The target is a Roadblock/LAMTOR2 domain-containing protein from unclassified Candidatus Bathyarchaeota, possibly one domain of it: MEECGVVKAGELREVLNSIRDEVPGIRALAVISYDGFVIESFMPSSVDEDLMAAMGSSVLSIAERMGLDLRLGNFELGIVAGSDGYLLLTRAGREAILMVLVNKEVKLGVALYSVKRAAVKVAKALEGVSVEELIASRWAEMA

The starting binder is an 84-residue minibinder: GSVSYTHIILKFGGDSDDDLDAMVAKAEAVKDDEDDDEVVAQVKAVRHGGSAIVVLPIPFKDPKSLLESLQRLDRILRRRRRRR

The two are predicted to dock like this:
């Protein structure tokens, strides 16, 4: 008897759980596609997921447009420095962006290096995985 | 009413440690509430090695107005004049 899907979906969730444990002061995290669709997330109920996803999608869209128009190369990393903390965005492989919300009290340098390392783990978990299938599965779960 | 600013710092291109350190330095300068008018008041783009770092000061009053400002900027960038 074979267990369908356990390795792929469970691996991404386990990676996100380890990221939560690895970086003190993380308040929320999500993996989104380059089109801005959420692939997986861990958000406390106090965080407005729709708002965070919309902000991340907008920053990503702006970054991609600027990179194209100004010939700056591929988007690598973004920081939104807000009053509540930092929203960090980084490439996670070819098809995804890792978003991490951290408290203002964290040392930003430590957080950024930790998030860059986490993005490598996310990219590895997505190798050989259809991001479109993960998004579709999440959408069907809502129904 | 008063208007706050947030800064969006974007890195493009290569993955040099020097470029990441430069990005951290820019973000920490704005976090520490430095009153350098040149840093706060201007959009800056700096090329360093194979990387570029862009700093965008975005005015906002609350989280929803920040999203609106981001969405407005996105629309402006998407409506660029066509070149021949």
């Amino acid at each position: 008897m074979e267990e369908c899907g356990v390795v792929k979906a469970g691996e991404l969730r386990e990676v996100l759980n380890s990221i939560r444990d690895e970086v003190p002061g993380i308040r929320a995290l999500a993996v989104i596609s380059y089109d801005g669709f959420v692939i997986e997330s861990f958000m406390p109920s106090s965080v407005d997921e729709d708002l965070m996803a919309a902000m991340g999608s907008s920053v990503l869209s702006i970054a991609e447009r600027m990179g194209l128009d100004l010939r700056l190369g591929n988007f690598e990393l973004g920081i939104v420095a807000g009053s509540d903390g930092y929203l960090l965005l980084t490439r996670a492989g070819r098809e995804a962006i890792l978003m991490v919300l951290v408290n203002k009290e964290v040392k930003l340098g430590v957080a950024l290096y930790s998030v860059k390392r986490a993005a490598v783990k996310v990219a590895k978990a997505l190798e050989g995985v259809s991001v479109e299938e993960l998004i579709a599965s999440r959408w069907a779960e809502m129904a | 009413g008063s208007v706050s600013y947030t800064h969006i710092i974007l890195k493009f291109g290569g993955d040099s440690d020097d470029d990441l350190d430069a990005m951290v330095a820019k973000a920490e300068a704005v976090k520490d509430d430095e009153d350098d008018d040149e840093v706060v008041a201007q959009v800056k783009a700096v090329r360093h090695g194979g990387s570029a770092i862009v700093v965008l000061p975005i005015p906002f009053k609350d989280p929803k107005s920040l999203l609106e400002s981001l969405q407005r900027l996105d629309r402006i960038l998407r409506r660029r004049r066509r070149r021949r």

The binder's first strand pairs, backbone to backbone, with the target strand from E76 to A81. Binder F12 sits among target A63, G67 and the L72–F75 loop. The binder's second helix lies along the target helix bearing L51, M55 and I62, while its first helix reaches target Y113.

Structures and binding changes alike are computed predictions, not measurements. Every edit is on the binder, and each mutant is compared with the baseline, the best design so far.

## Mutant 1: V3I

Binder V3, in a loop, has no stable target contact. Upon V3I, the complex is predicted to form about as readily. Isoleucine stays clear of the target too, so its extra carbon probably adds little. The baseline stays.

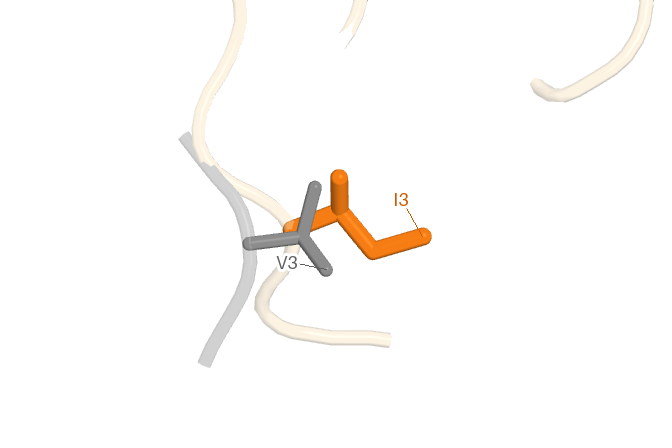
V3I, with the old side chain gray and the new orange; target residues, blue in these close-ups, are too distant to appear. The close-ups each come from a single predicted structure, whose polar contacts are dashed; the description keeps to bonds found in a majority of the models.

## Mutant 2: T6V/L20D/I76R

Binder T6 hydrogen-bonds to the backbone of target A81 and G82, binder L20 rests on target Y113, and binder I76 makes no lasting contact. With these edits, predicted binding is flat, and the baseline stays. Valine loses the hydrogen bonds and arginine finds no partner, while D20 meets target L112 and forms a salt bridge with K116. Gains and losses may cancel.

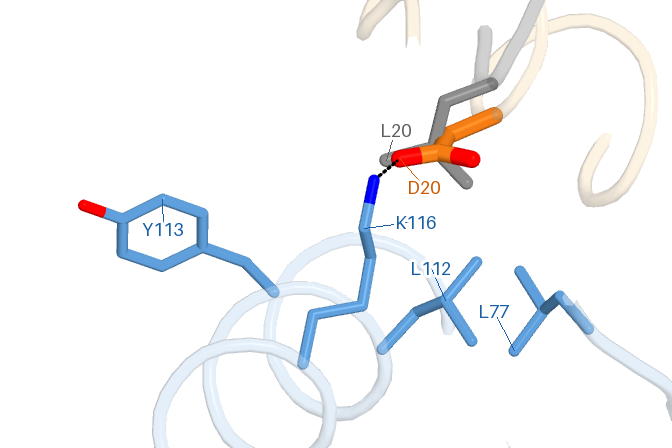
L20D beside target L112, Y113 and K116.

## Mutant 3: K26V/F60Y

Neither binder K26 nor F60 steadily touches the target. Placed in the baseline, K26V/F60Y shifts predicted binding favorably and is carried forward. V26 remains off the interface, but Y60 lies against target G82 and S83, hydrogen-bonding to the serine's backbone and side chain. The added hydroxyl is a plausible cause, though neither edit is tested alone.

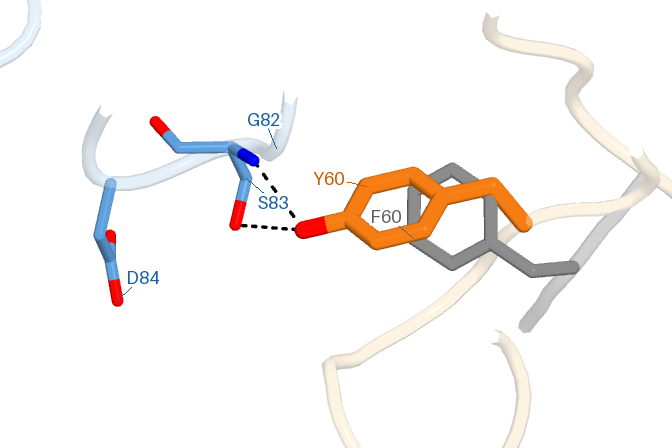
F60Y with target G82, S83 and D84.

## Mutant 4: D17R

Binder D17 leans on target Y113 and shares a backbone hydrogen bond with it. Carrying D17R, the binder is essentially unchanged in predicted binding. Arginine keeps the packing without the hydrogen bond, suggesting that neither that bond nor the charge is decisive. The edit is set aside.

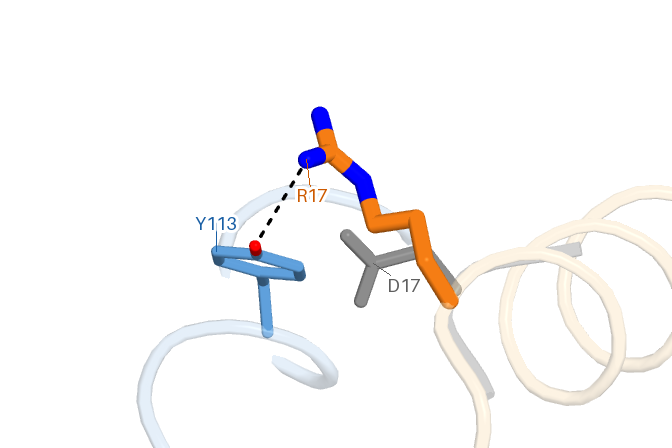
D17R next to target Y113.

## Mutant 5: I9L/L67E

Binder I9 pairs through its backbone with target I79, and binder L67 covers target L51, A54 and M55. The takeaway for I9L/L67E is that modelled binding deteriorates, so the baseline stays. Both positions keep their partners. However, glutamate puts a charge against a nonpolar patch, and leucine suits strands less than isoleucine does; either could cost.

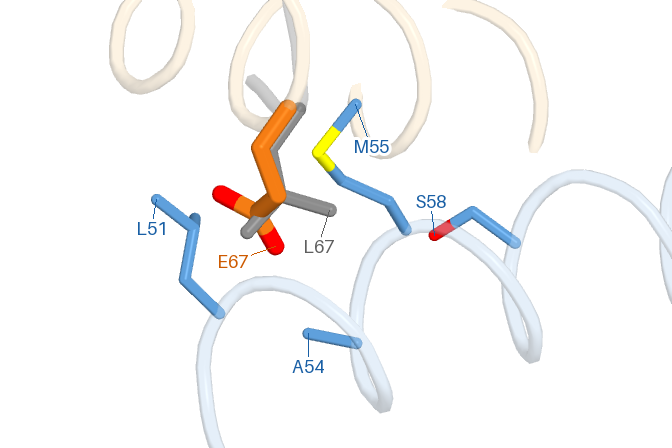
L67E facing target L51, A54 and M55.

## Mutant 6: L20Y/L77Y

Binder L20 now touches target L112 and Y113, and binder L77 touches target I62 and R65. Introducing L20Y/L77Y lowers predicted affinity, and the pair is dropped. Y20 adds target L77 and K116, while Y77 trades target I62 for M66. Binder R78 also loses its hydrogen bond to target S61, so the bulky rings may disturb how the helices sit.

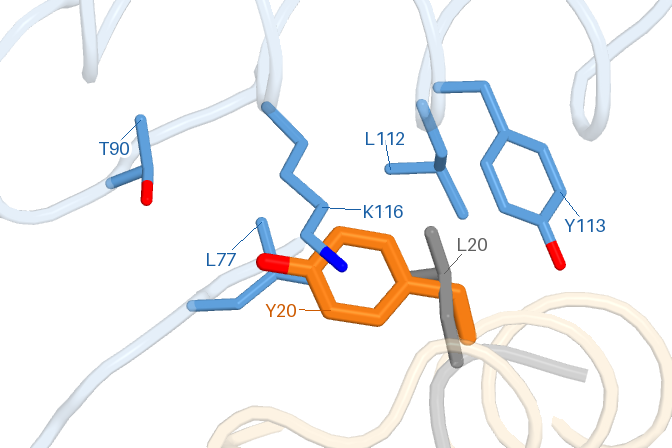
L20Y among target L77, L112, Y113 and K116.

## Mutant 7: R81M

Binder R81 has no steady partner in this baseline. Upon R81M, the complex is expected to form about as readily. Methionine settles against target R65, but this peripheral contact seems worth little. The baseline stays.

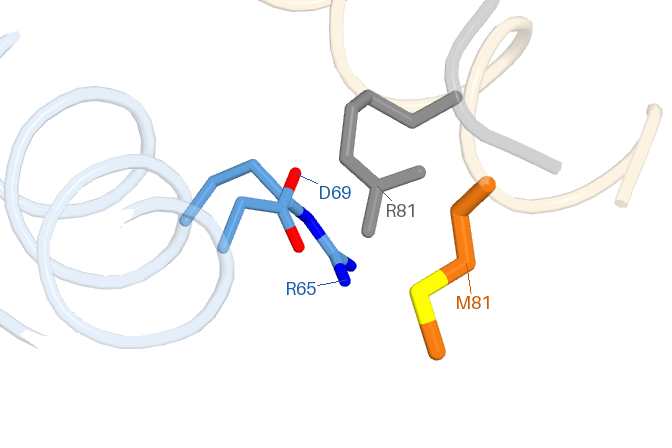
R81M near target R65 and D69.

## Mutant 8: G14H/L56F/L67W

Binder G14 grazes target E76, binder L56 meets target M66, and binder L67 covers the target's L51/A54/M55 patch. With these edits, predicted binding is down, and the baseline stays. H14 has no stable contact, and both aromatics keep the old partners. Binder V54 loses target M66 and binder R78 loses target S61, hinting that the added bulk displaces neighbors.

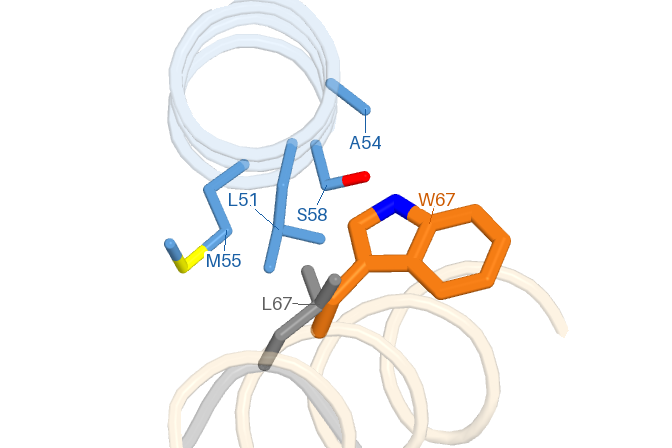
L67W over target L51, A54 and M55.

## Mutant 9: L67V

Binder L67, on that same patch, now changes alone. In the baseline, L67V leaves predicted binding about where it was and is not kept. Valine holds target L51 and M55 but loses A54, while binder L70 gains target S58. A smaller nonpolar side chain appears sufficient.

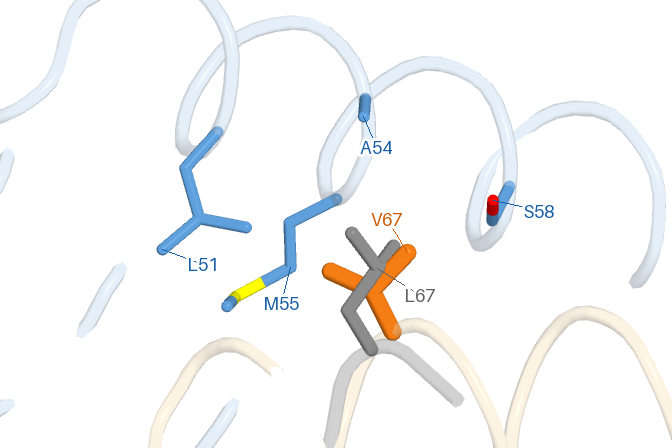
L67V with target L51, A54, M55 and S58.

## Mutant 10: T6A

Binder T6 packs against target A81 and hydrogen-bonds to its backbone. Carrying T6A, the binder is improved in predicted binding and becomes the baseline. Alanine only brushes target A81 and G82, so the contacts do not explain the gain. A small side chain may fit more easily, but the hydroxyl at least seems dispensable.

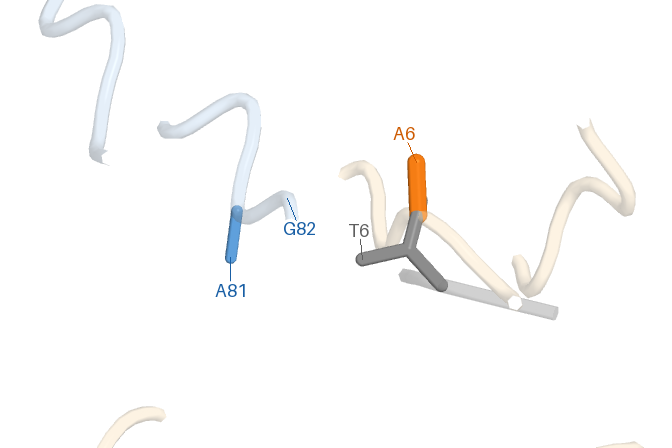
T6A beside target A81 and G82.

## Mutant 11: F12L/V24M/R81Y

Binder F12 fills the pocket of target A63, G67 and L72–F75, and binder V24 touches target G109. Binder R81 now lies against target R65 and forms a salt bridge with D69. The takeaway is that predicted binding deteriorates, so the baseline stays. L12 loses target G67, G73 and N74, M24 keeps G109, and Y81 touches D69 without the salt bridge. An underfilled pocket is one likely contributor.

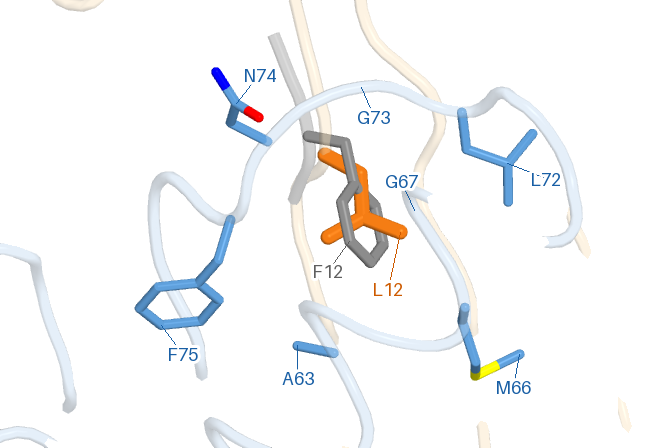
F12L amid target A63, G67 and L72–F75.

## Mutant 12: I8V/F12W/K64R

Binder I8 contacts target V59 and V80, binder F12 occupies the pocket, and binder K64 skims target L51. Introducing these edits raises predicted affinity, and all three are carried forward. V8 keeps only target V80, and R64 still skims L51. W12 retains the pocket contacts, adds target M66 and hydrogen-bonds to the backbone of A63. Its larger ring and NH donor offer a plausible explanation, though the edit is not isolated.

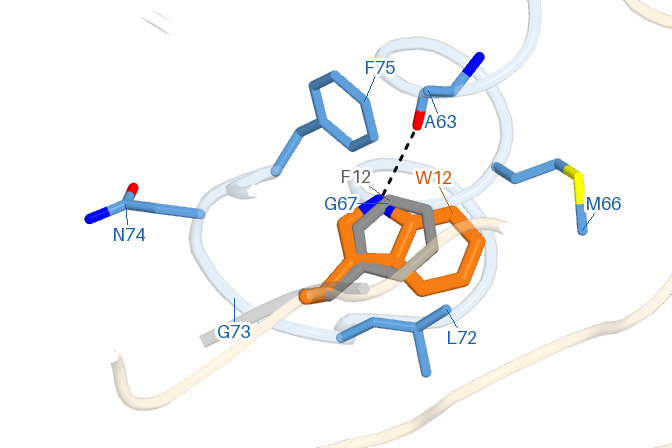
F12W amid target A63, M66, G67 and L72–F75.

## Mutant 13: I9F/D15Y/V24Y

Binder I9 pairs with target I79, binder D15 lies near the like-charged target E76, and binder V24 touches target G109. Upon these edits, the complex is predicted to form far less readily, and the baseline stays. F9 keeps the pairing and packs against target I79, but neither tyrosine finds a stable partner. Binder L20 and M23 lose target Y113 and G78 respectively, suggesting that bulk shifts the first helix.

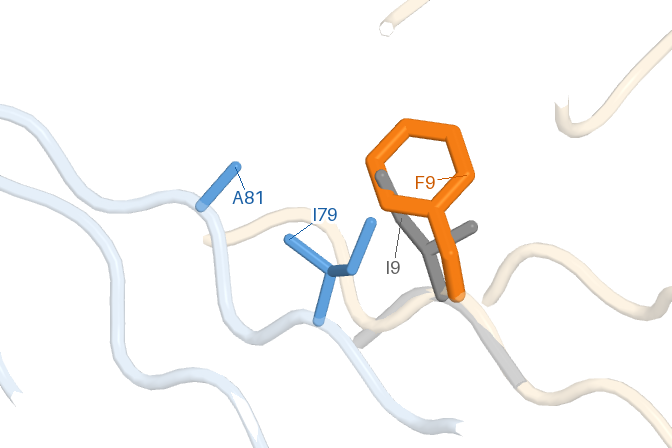
I9F beside target I79 and A81.

## Mutant 14: V39L

Binder V39 sits in a loop without steady target contact. With V39L, predicted binding is up, making this the baseline. Leucine has no stable contact either, although binder R81 moves against target R65. The contacts leave the gain unexplained; it may arise within the binder.

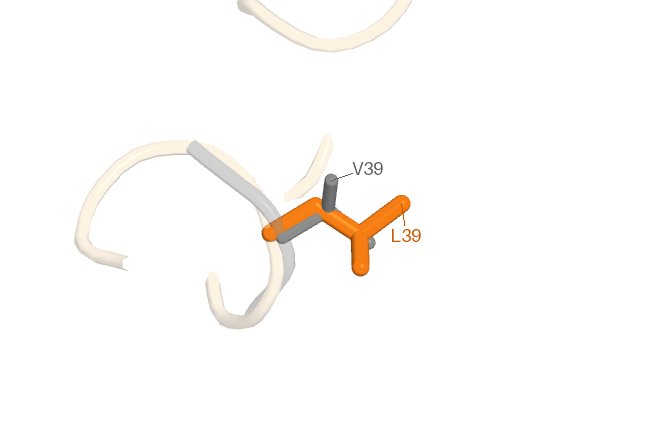
V39L, with no target residue close enough to show.

## Mutant 15: K11F/W12F/P63G

Binder K11 pairs with the backbone of target E76 and L77, binder W12 fills the pocket, and binder P63 grazes target L51 and M55. Placed in the baseline, these edits shift predicted binding very unfavorably and are dropped. F11 keeps the pairing and adds packing, while G63 still grazes the same residues. F12 loses target M66, G73 and the hydrogen bond to A63. That loss may contribute, as may glycine's flexibility.

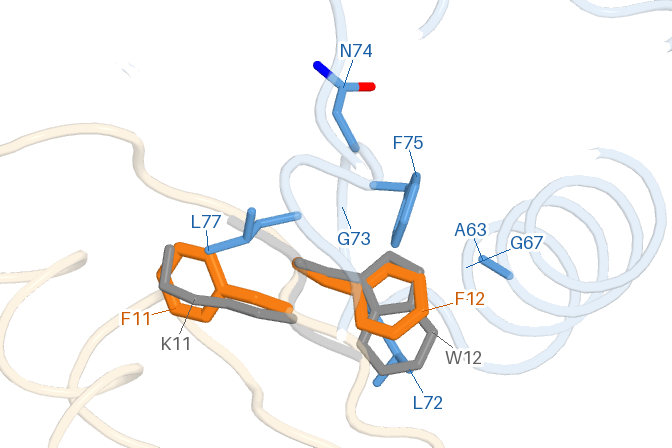
W12F and K11F with target A63, G67, L72–F75 and L77.

## Mutant 16: V40D

Binder V40, another loop residue, has no lasting target contact. Carrying V40D, the binder is impaired in predicted binding, so the baseline stays. Aspartate finds no target partner, yet binder R64 loses a salt bridge to target D48 and binder R81 leaves target R65. The effect looks indirect, perhaps a charge unsettling the binder's own packing.

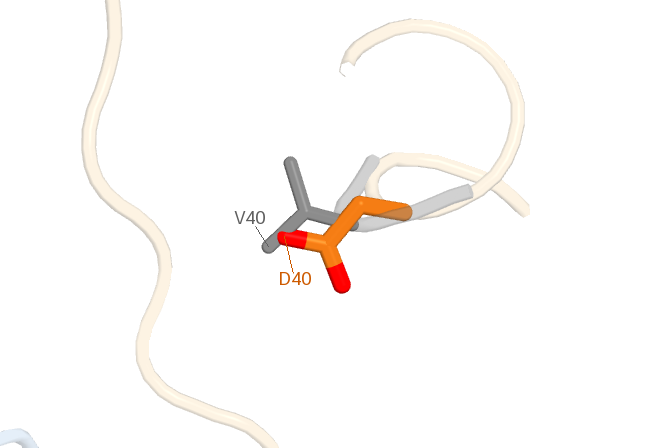
V40D, with no target residue near enough to draw.

## Mutant 17: W12F/L20D

Binder W12 occupies the pocket, and binder L20 touches target L112, Y113 and K116. The takeaway is that modelled binding deteriorates sharply, and the baseline stays. F12 gives up target M66 and the A63 hydrogen bond. D20 forms a salt bridge with target K116, but binder positions 17, 20 and 21 all lose target Y113. Since mutant 2 tolerated L20D, the cost may come from W12F or from the combination.

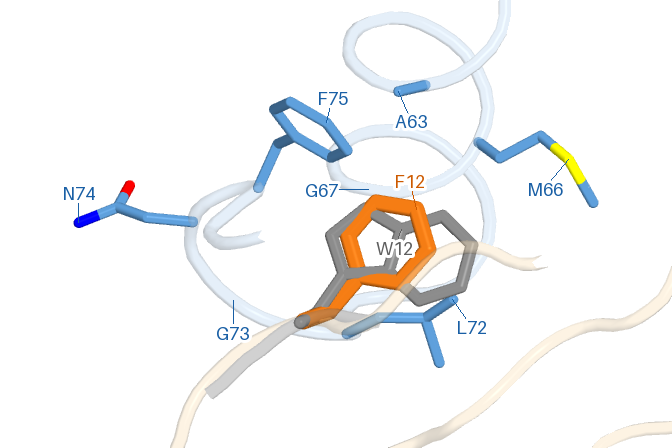
W12F amid target A63, M66, G67 and L72–F75.

## Mutant 18: K11F/D15F/P63G

Binder K11 pairs with target E76 and L77. Binder D15 brushes target E76 and K116, and binder P63 brushes target L51 and M55. Introducing these edits greatly lowers predicted affinity, so the baseline stays. Both phenylalanines add packing and G63 keeps its light contacts, while binder E34 loses a salt bridge to target K104. W12 is intact here, casting suspicion on K11F/P63G, shared with mutant 15.

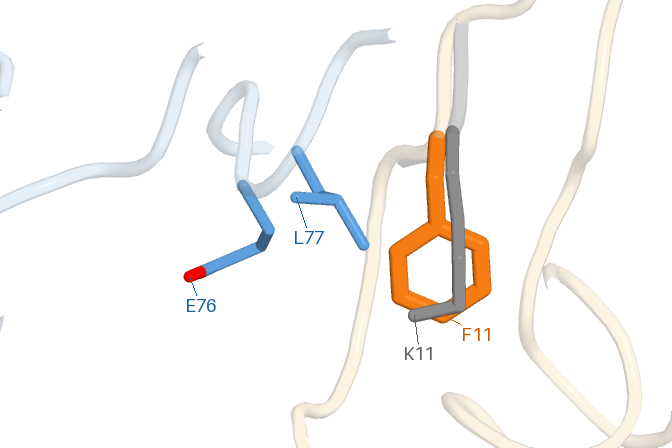
K11F against target E76 and L77.

## Mutant 19: W12F/G14N/R80Y

Binder W12 fills the pocket, binder G14 grazes target E76, and binder R80 has no steady partner here. Upon these edits, the complex is predicted to form less readily, and the baseline stays. N14 and Y80 only skim target E76 and D69 respectively. F12 again loses target M66 and the A63 hydrogen bond, consistent with a preference for tryptophan.

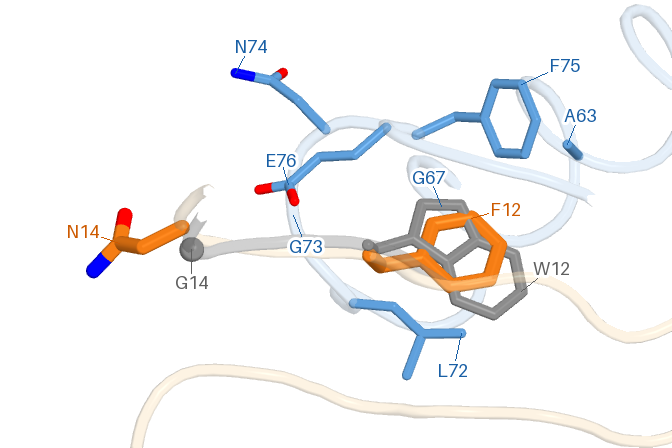
W12F and G14N with target A63, G67 and L72–E76.

## What the target wants

The best design is mutant 14, carrying T6A/I8V/F12W/K26V/V39L/F60Y/K64R. It has a confidently modelled interface and is predicted to bind far better than the start.

Its sequence is: GSVSYAHVILKWGGDSDDDLDAMVAVAEAVKDDEDDDELVAQVKAVRHGGSAIVVLPIPYKDPRSLLESLQRLDRILRRRRRRR

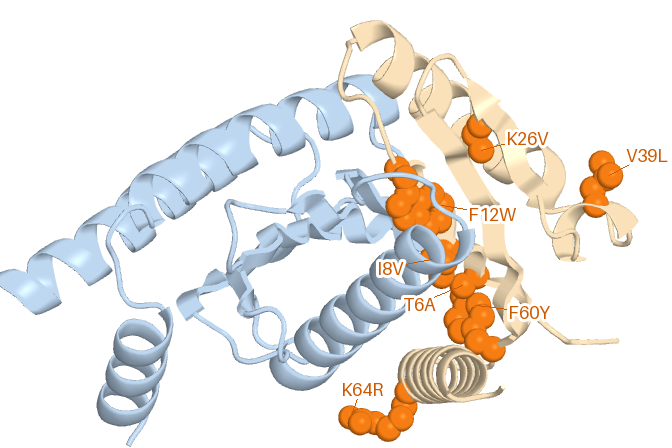
The final complex, with the target pale blue, the binder pale orange and side chains changed from the start as orange spheres.

The predictions favor a binder strand paired with the target through binder H7, I9, K11 and G13, with small alanine at position 6. They favor tryptophan at binder position 12, filling the pocket and bonding to the backbone of target A63, and tyrosine at 60, reaching target S83. Both arrived alongside other edits, so their individual credit is inferred.

On the binder's second helix, aliphatic side chains at 66, 67, 70, 73 and 77 cover the target's nonpolar face from L51 to I62, with leucine or valine serving at 67. Binder D74 and R78 hydrogen-bond to target S61. On the first helix, binder L20, M23 and V24 supply moderately sized nonpolar packing. Away from the interface, the predictions favor leucine at binder position 39 and valine over aspartate at 40.

Judging mostly from combined edits, the predictions argue against a smaller residue at binder position 12, glutamate or tryptophan at 67, aromatics at 9, 15, 20, 24 or 77, and K11F together with P63G. Extra contacts from a bigger side chain do not by themselves bring better predicted binding.